Designing a minibinder against phosphopantetheine adenylyltransferase

A tyrosine projects from a helix of phosphopantetheine adenylyltransferase from Shouchella clausii, offering a binder both an aromatic ring to rest against and a hydroxyl for hydrogen bonding. Our starting design, a 64-residue minibinder, lays two helices across this part of the target.

Target sequence: MKRAICSGSFDPVTNGHIDLFERAGALFDEIIIAILINNKKKPLFPLAERERLLRESIAHIKNATIDSFDGLLVDYAREKEATAIVRGLRSNADFEYEKNIATMNKELAPQLDTLFLMTDPNYSYVSSSIVKEVASYSQDVSKLVPQPVAHALKEVYRR

Starting binder sequence: MTEAEFEVIYLEEHEDELEDQFEHILERAKKGEISPEQFRVFLALFAQTMKRLQAFIEYYEENQ

Structure prediction before any mutation:
């Protein structure tokens, strides 16, 4: 059984994330899309809403499940008996950041690997924060996020 | 929004995520679950990573 963890806040999930999940799902027997709970940051969407939006956005990925966790990713990955953490890379800054995170994770869990997938160029400028910034100016984000997410963002910034 | 503005926002997300991870490492250290040598490694990596993120942010802000 080869199981991967794709972690993030997913506040909200974006088309860049969906691309990553699809590619990870093709490489592993199972993937867990794991929502990281960050108690120091107030999310735009409550956890239940982030879970709902994920479910509606990943229905086509049959080997994916959704979960949430608080704490260190490596501890969660070990608890779930995952073989790898899968992350996306879009830039040199991402690589340096992700390399250091993976180094920290390897120090704590030497048997766990981090696999990096190069982000599709069409999604190189897509992140949850960028999407929220664009949506807050009432700009159309439908090309950046799944349709349920685009609708949810429109409702949040309705004024 | 310019390409440089997108890069800055994305890099600032990384800063936030790094801070959260380091807080969890501090919690583990308080429980005695990280050796002093491991903690020095984590602290060095945290500081180095934060510096490099901020250097990239400054680069993009100056090249808009």
């Amino acid at each position: 059984m080869k199981r991967a963890i794709c972690s993030g806040s997913f506040d909200p999930v974006t088309n860049g994330h969906i691309d990553l999940f699809e590619r990870a799902g093709a490489l592993f027997d199972e993937i867990i899309i794991a929502i990281l709970i960050n108690n120091k940051k107030k999310p735009l969407f409550p956890l239940a809403e982030r879970e709902r939006l994920l479910r509606e956005s990943i229905a086509h990925i049959k080997n994916a499940t959704i979960d949430s966790f608080d704490g260190l990713l490596v501890d969660y990955a070990r608890e779930k008996e995952a073989t790898a953490i899968v992350r996306g890379l879009r830039s040199n800054a991402d690589f340096e950041y992700e390399k250091n995170i993976a180094t920290m994770n390897k120090e704590l869990a030497p048997q766990l690997d981090t696999l990096f997938l190069m982000t599709d160029p069409n999604y190189s400028y897509v992140s949850s924060s960028i999407v929220k910034e664009v949506a807050s100016y009432s700009q159309d984000v439908s090309k950046l996020v799944p349709q349920p997410v685009a609708h949810a963002l429109k409702e949040v910034y309705r004024r | 929004m310019t390409e440089a503005e997108f890069e800055v926002i994305y890099l600032e997300e990384h800063e936030d995520e790094l801070e959260d991870q380091f807080e969890h490492i501090l919690e583990r250290a308080k429980k005695g679950e990280i050796s002093p040598e491991q903690f020095r490694v984590f602290l060095a990596l945290f500081a180095q990573t934060m510096k490099r993120l901020q250097a990239f942010i400054e680069y993009y802000e100056e090249n808009q």

The tyrosine is target Y97. Target residues are always marked as such, and all others belong to the binder. Nothing here is measured experimentally: structures and binding effects alike are computed predictions. Each candidate makes one or more replacements in the running best, which is initially the starting design.

Candidate 1. E13H+H14V+E17F against the running best: the predicted advantage goes to the running best. In the binder's first helix, E13 hydrogen-bonds to target S127 and S129, H14 bonds to target D94 and rests on target Y97, and E17 grazes target R87 and Y97. The variant cannot be placed reliably on the target, so lost polar contacts are only a possible explanation. The starting design stays.

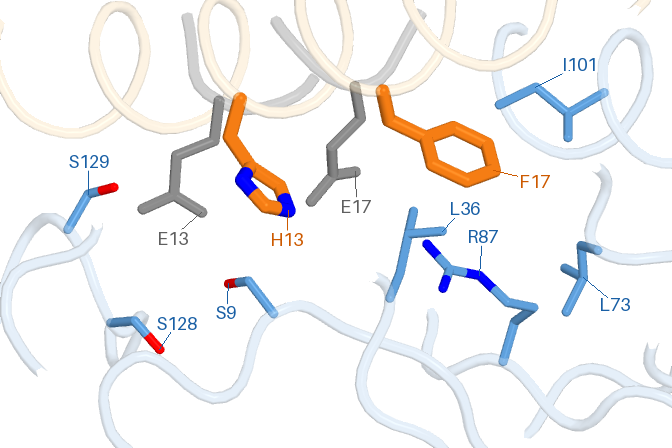
E13H and E17F near target R87, I101 and S129, with old side chains in gray, new ones in orange and target residues in blue. Throughout, dashed lines are the polar contacts of just the one model drawn; a bond that most other predictions lack is treated as absent in the text.

Candidate 2. The E3R+Y10F+R52Q variant is predicted to associate more readily than the running best. Y10 lies against target R90, D94 and S127; without the hydroxyl, F10 leaves target D94 and adds target S124, Y125 and I130. Position 3 moves its hydrogen bond from target Y125 to S124, and position 52 trades a salt bridge with target E96 for a hydrogen bond to target N100. Broader ring packing may help, though its share is unknown. All three carry forward.

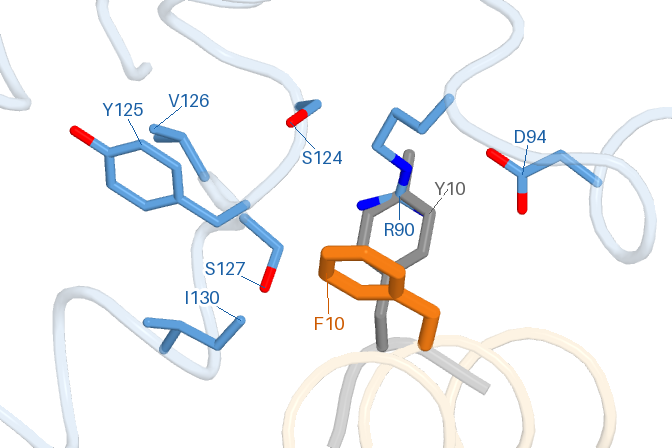
Y10F among target R90, D94, Y125 and I130.

Candidate 3. Here is the call for F6M+L11Y: predicted binding is up. M6 covers target Y125 and I130 as the phenylalanine does, while the larger Y11 settles against target A93, which leucine hardly reaches. Nearby, E7 picks up a salt bridge with target R90 and a hydrogen bond to target Y125, so some benefit may be indirect. Both replacements are kept.

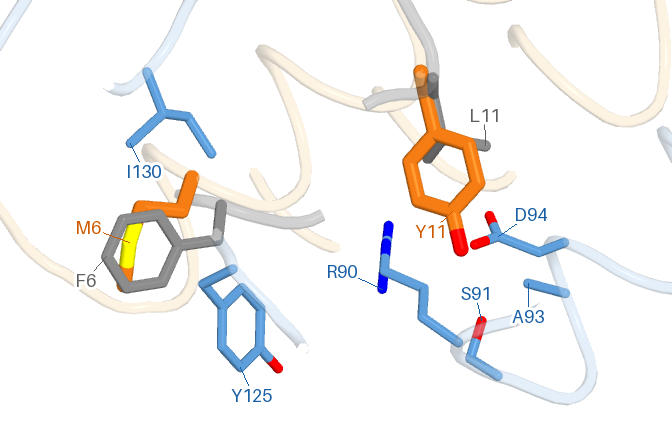
F6M and L11Y with target R90, A93, Y125 and I130.

Candidate 4. E17F+R28I seems to hurt predicted binding badly. In the running best, E17 now forms a salt bridge with target R87 and a hydrogen bond to target Y97, while R28 pairs with target D75. Nonpolar side chains can supply none of these bonds, but without a trustworthy model of the variant complex, the cause remains uncertain. Neither replacement is kept.

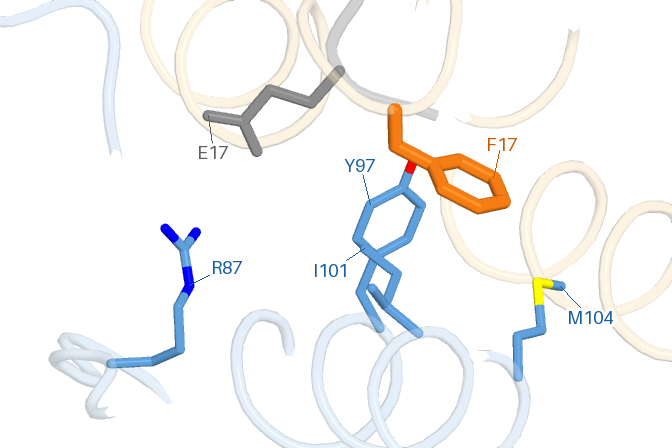
E17F beside target R87, Y97 and I101.

Candidate 5. D20F+V41I against the running best: the predicted advantage goes to the variant. D20 touches target N38, whereas F20 extends to target L36 as well, plausibly burying more nonpolar surface. In the second helix, I41 just brushes target E107, where valine makes no lasting contact. The two advance together, and neither can be credited alone.

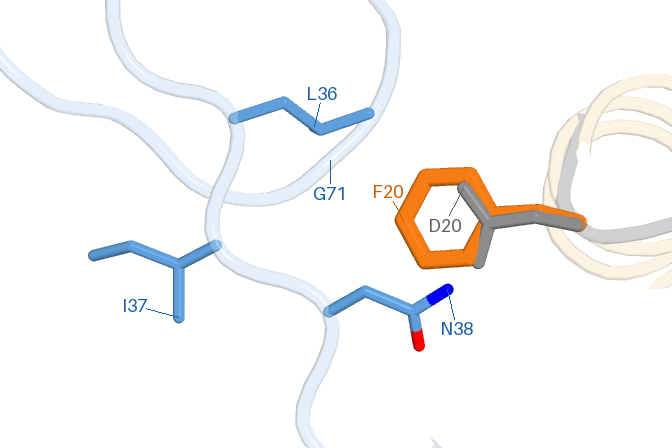
D20F next to target L36, I37 and N38.

Candidate 6. With Q21M+F42L, the binder is expected to associate more readily than the running best. Position 21 gives up a hydrogen bond to target N105, keeps target I101 and adds target M104. L42 preserves the contacts with target M104, E107 and L108. I25 also reaches target L108, and Q38 and I41 engage target E107, suggesting a closer fit around this largely hydrophobic patch. Both replacements carry forward.

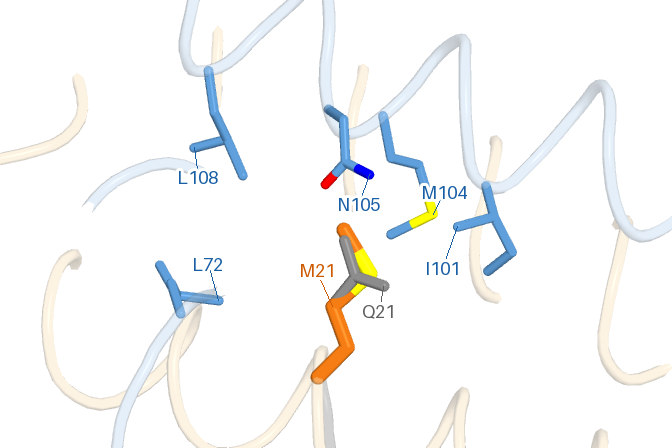
Q21M among target I101, M104 and N105.

Candidate 7. The call for M21K+R28G: predicted binding is flat. Lysine's long carbon chain still lies along target I101 and M104, and its tip hydrogen-bonds to target N105. Glycine forfeits the salt bridge with target D75, while H14 and E17 lose hydrogen bonds to target D94 and Y97, respectively. Gains and losses may cancel, or each may be small. The running best stands.

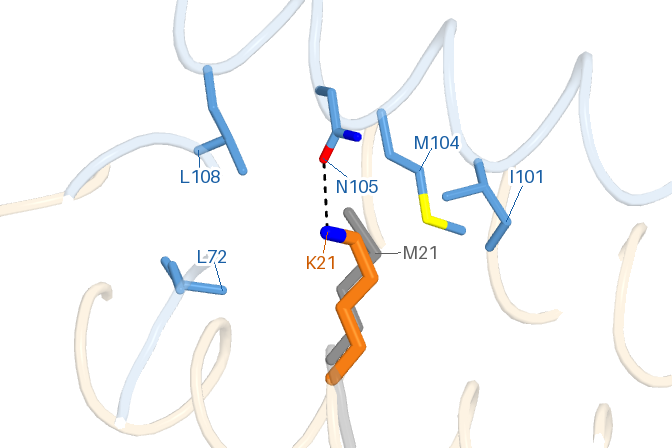
M21K among target I101, M104 and N105.

Candidate 8. R28E+T49I appears to weaken predicted binding severely. E28 touches target L72 but puts a negative charge beside target D75, arginine's former partner. I49 stays against target Y97 and N100, yet lacks threonine's hydrogen bond to the latter, and E7 loses its bridge to target R90. Repulsion at 28 and extra bulk at 49 are both plausible causes. The pair is dropped.

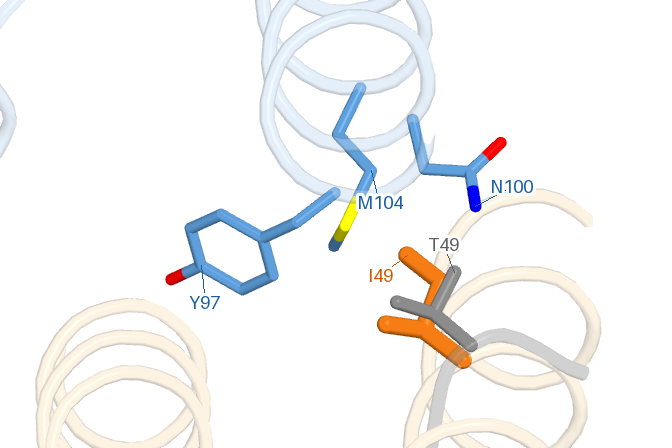
T49I facing target Y97, N100 and M104.

Candidate 9. E13L+M21N+L53R against the running best: a large predicted advantage to the running best. Leucine cannot make E13's hydrogen bonds to target S127 and S129. Polar side chains also replace M21, on target I101 and M104, and L53, on target Y97. Any of these could matter, but no dependable bound structure emerges to tell them apart. None is kept.

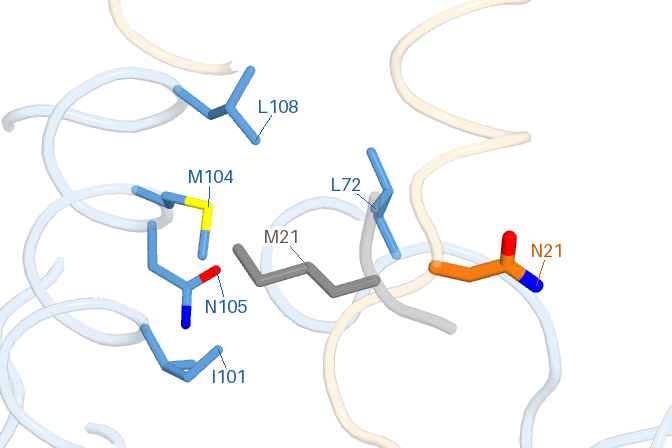
M21N near target I101, M104 and N105.

Candidate 10. The I34E+F56L variant is predicted to associate far less readily than the running best. I34, in the loop between the helices, only skims target L108, as F56 does target A93, and neither new residue holds a contact. Such small local changes do not explain the result. Farther away, M6 leaves target Y125, and E7 and E13 lose bonds to target R90 and S129, so the binder may have shifted. Both replacements are discarded.

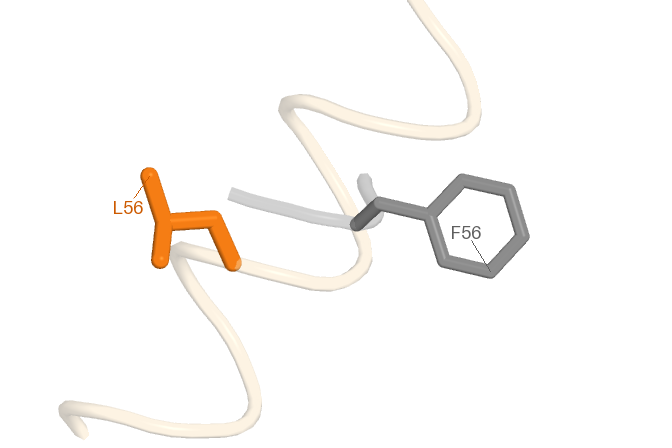
F56L, with the old binder laid onto the new pose and no target residue close enough to draw.

Candidate 11. For H14E, the call is that predicted binding stays flat. Glutamate loses histidine's hydrogen bond to target D94 and sits near the negative charges of target D94 and E98. It does keep both the packing and the backbone hydrogen bond with target Y97, which may matter more here. Nearby like charges do not always carry a visible cost. H14 stays.

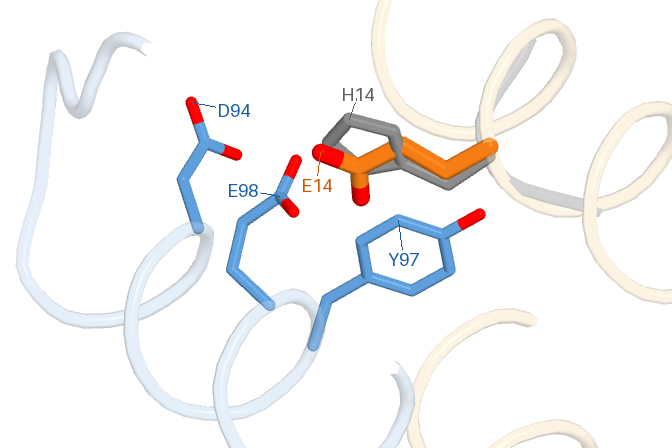
H14E beside target D94, Y97 and E98.

Candidate 12. H14Q+F20N seems not to matter for predicted binding. Glutamine reproduces histidine's interactions with target D94 and Y97, while N20 keeps target N38 but no longer reaches target L36. Elsewhere, I9 gains target E133 and E7 loses its bridge to target R90. The tie cautions against treating the ring at 20 as essential. The running best is unchanged.

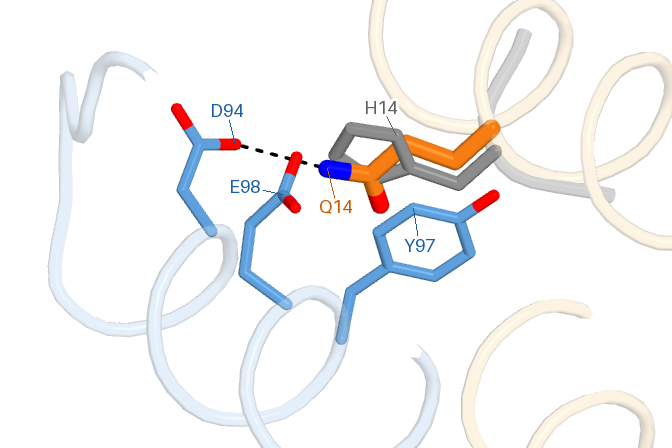
H14Q beside target D94, Y97 and E98.

Candidate 13. T49A against the running best: the predicted advantage goes to the variant. Threonine presses on target Y97 and N100 and hydrogen-bonds to the latter; alanine scarcely meets either. Meanwhile, Y11 gains hydrogen bonds to target R90 and D94, and F10 withdraws from target Y125, S127 and I130. This lone replacement earns the credit and is kept. A smaller side chain probably lets the helices settle differently, which would also fit the poor showing of the candidate containing T49I.

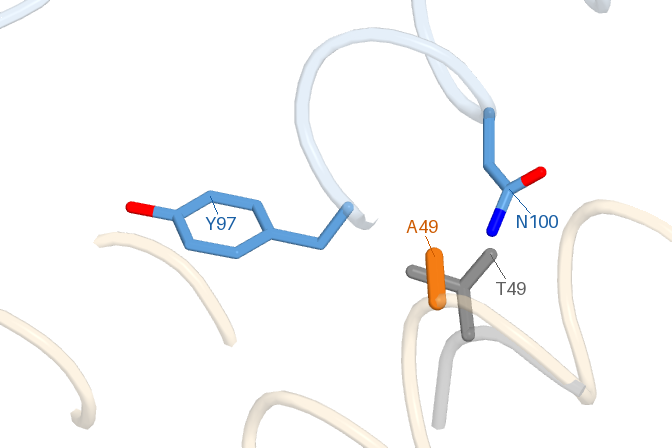
T49A facing target Y97 and N100.

Candidate 14. With R3K+I41A, the binder is expected to associate less readily than the running best. K3 still rests on target Y125 but lacks arginine's hydrogen bond to it, and A41 largely loses isoleucine's contact with target E107. L18 also leaves target I101. Either shortened side chain could be responsible, and neither is adopted.

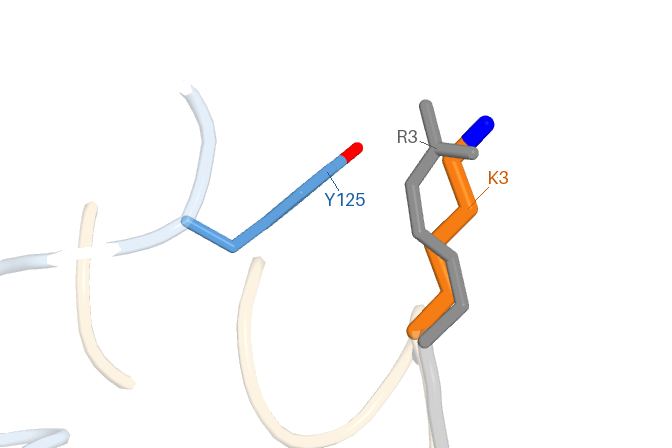
R3K next to target Y125.

Candidate 15. Here is the call for I25V+L45Y: modelled binding is flat. The shorter V25 retreats from target L72 and L108, while Y45 covers target N100, T103 and M104, as leucine does. F22 takes over from L18 in touching target M104. This patch seems able to absorb some repacking. I25 and L45 remain.

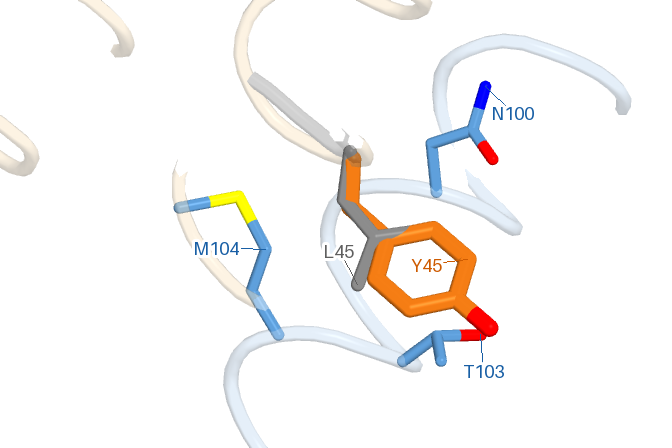
L45Y against target N100, T103 and M104.

Candidate 16. I9F+Q38R seems to hurt predicted binding greatly. I9 fits against target S129, I130 and E133, but F9 merely grazes the last. R38 keeps the hydrogen bond to the backbone of target E107 and adds a salt bridge to that residue. However, M6 leaves target Y125, and E7 loses its bonds to target R90 and Y125. The bulky ring may unseat the start of the first helix, though it is not tested alone. Both are dropped.

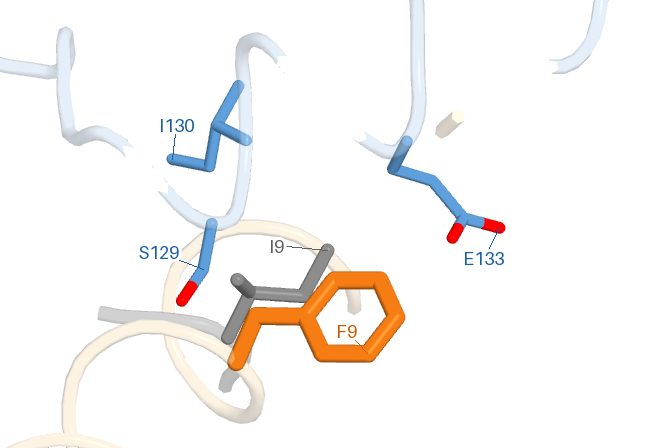
I9F near target S129, I130 and E133.

Candidate 17. R28K+Q48M against the running best: a predicted tie. Lysine preserves the salt bridge with target D75 and also touches target L72. M48 lies against target N100, which glutamine hardly reaches. The added contacts bring no evident benefit, so the running best stands.

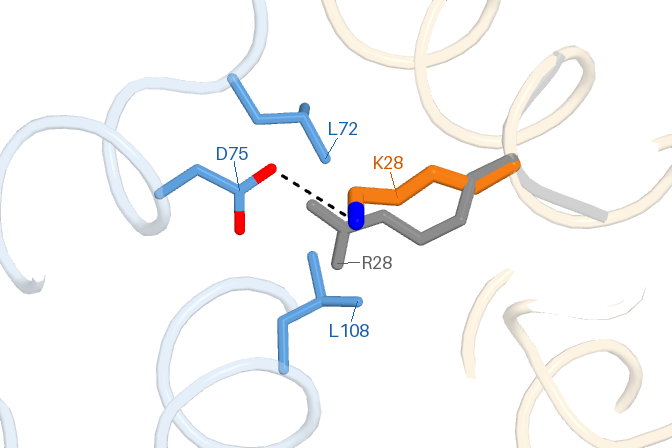
R28K with target L72, D75 and L108.

Candidate 18. The I25F+F56M variant is predicted to associate less readily than the running best. F25 keeps target L72 and L108 and adds target M104. F56 by now rests on target A93 and Y97, whereas M56 finds no stable partner, and E23 stops packing against target K40. Losing the ring at 56 or crowding position 25 could explain the decline. Neither replacement is kept.

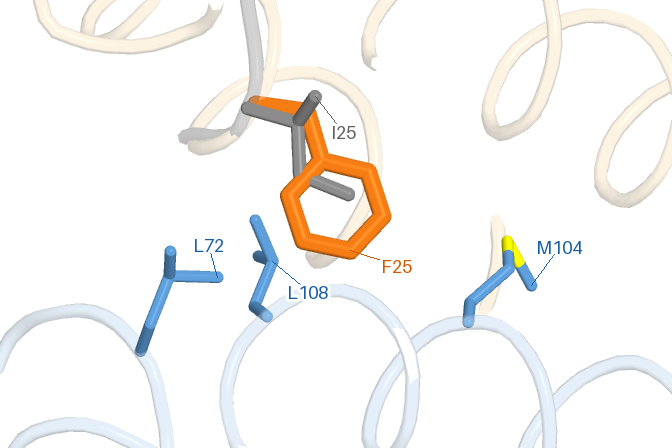
I25F among target L72, M104 and L108.

The overall best is candidate 13, which carries E3R+F6M+Y10F+L11Y+D20F+Q21M+V41I+F42L+T49A+R52Q. It is predicted to bind far better than the starting design, and its interface is modelled with confidence.

Final binder sequence: MTRAEMEVIFYEEHEDELEFMFEHILERAKKGEISPEQFRILLALFAQAMKQLQAFIEYYEENQ

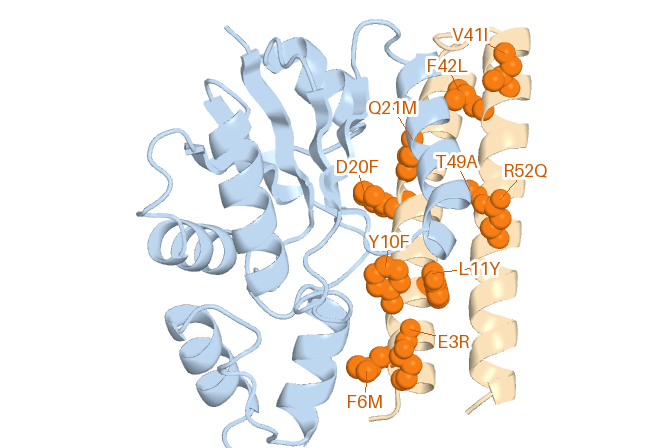
The whole final complex, with the target in pale blue, the binder in pale orange and side chains that differ from the start as orange spheres.

What does this target want from a binder? The predictions favor nonpolar side chains over target L72, I101, M104 and L108, supplied by binder L18, M21, I25, L42, L45 and F46, with I41 against target E107. Around target Y97, they favor Y11, Q52, L53 and F56, together with a small alanine at 49, the only gain traced to a single replacement. Toward target Y125 and I130, the favored set is R3, M6 and I9, with F10 nearby on target R90.

The favored designs also keep acidic residues at 7, 13 and 17, near target R90, S129 and R87, respectively. Position 14 accepts histidine, glutamine or glutamate. Position 20 accepts phenylalanine or asparagine, and position 28 arginine, lysine or even glycine, at least in the combinations tried.

The predictions argue against nonpolar residues at 13 or 17, acids at 28 or 34, added bulk at 9 or 49, and removing the ring at 56. Each of these warnings comes from replacements made in combination, so the blame on any one position remains an inference.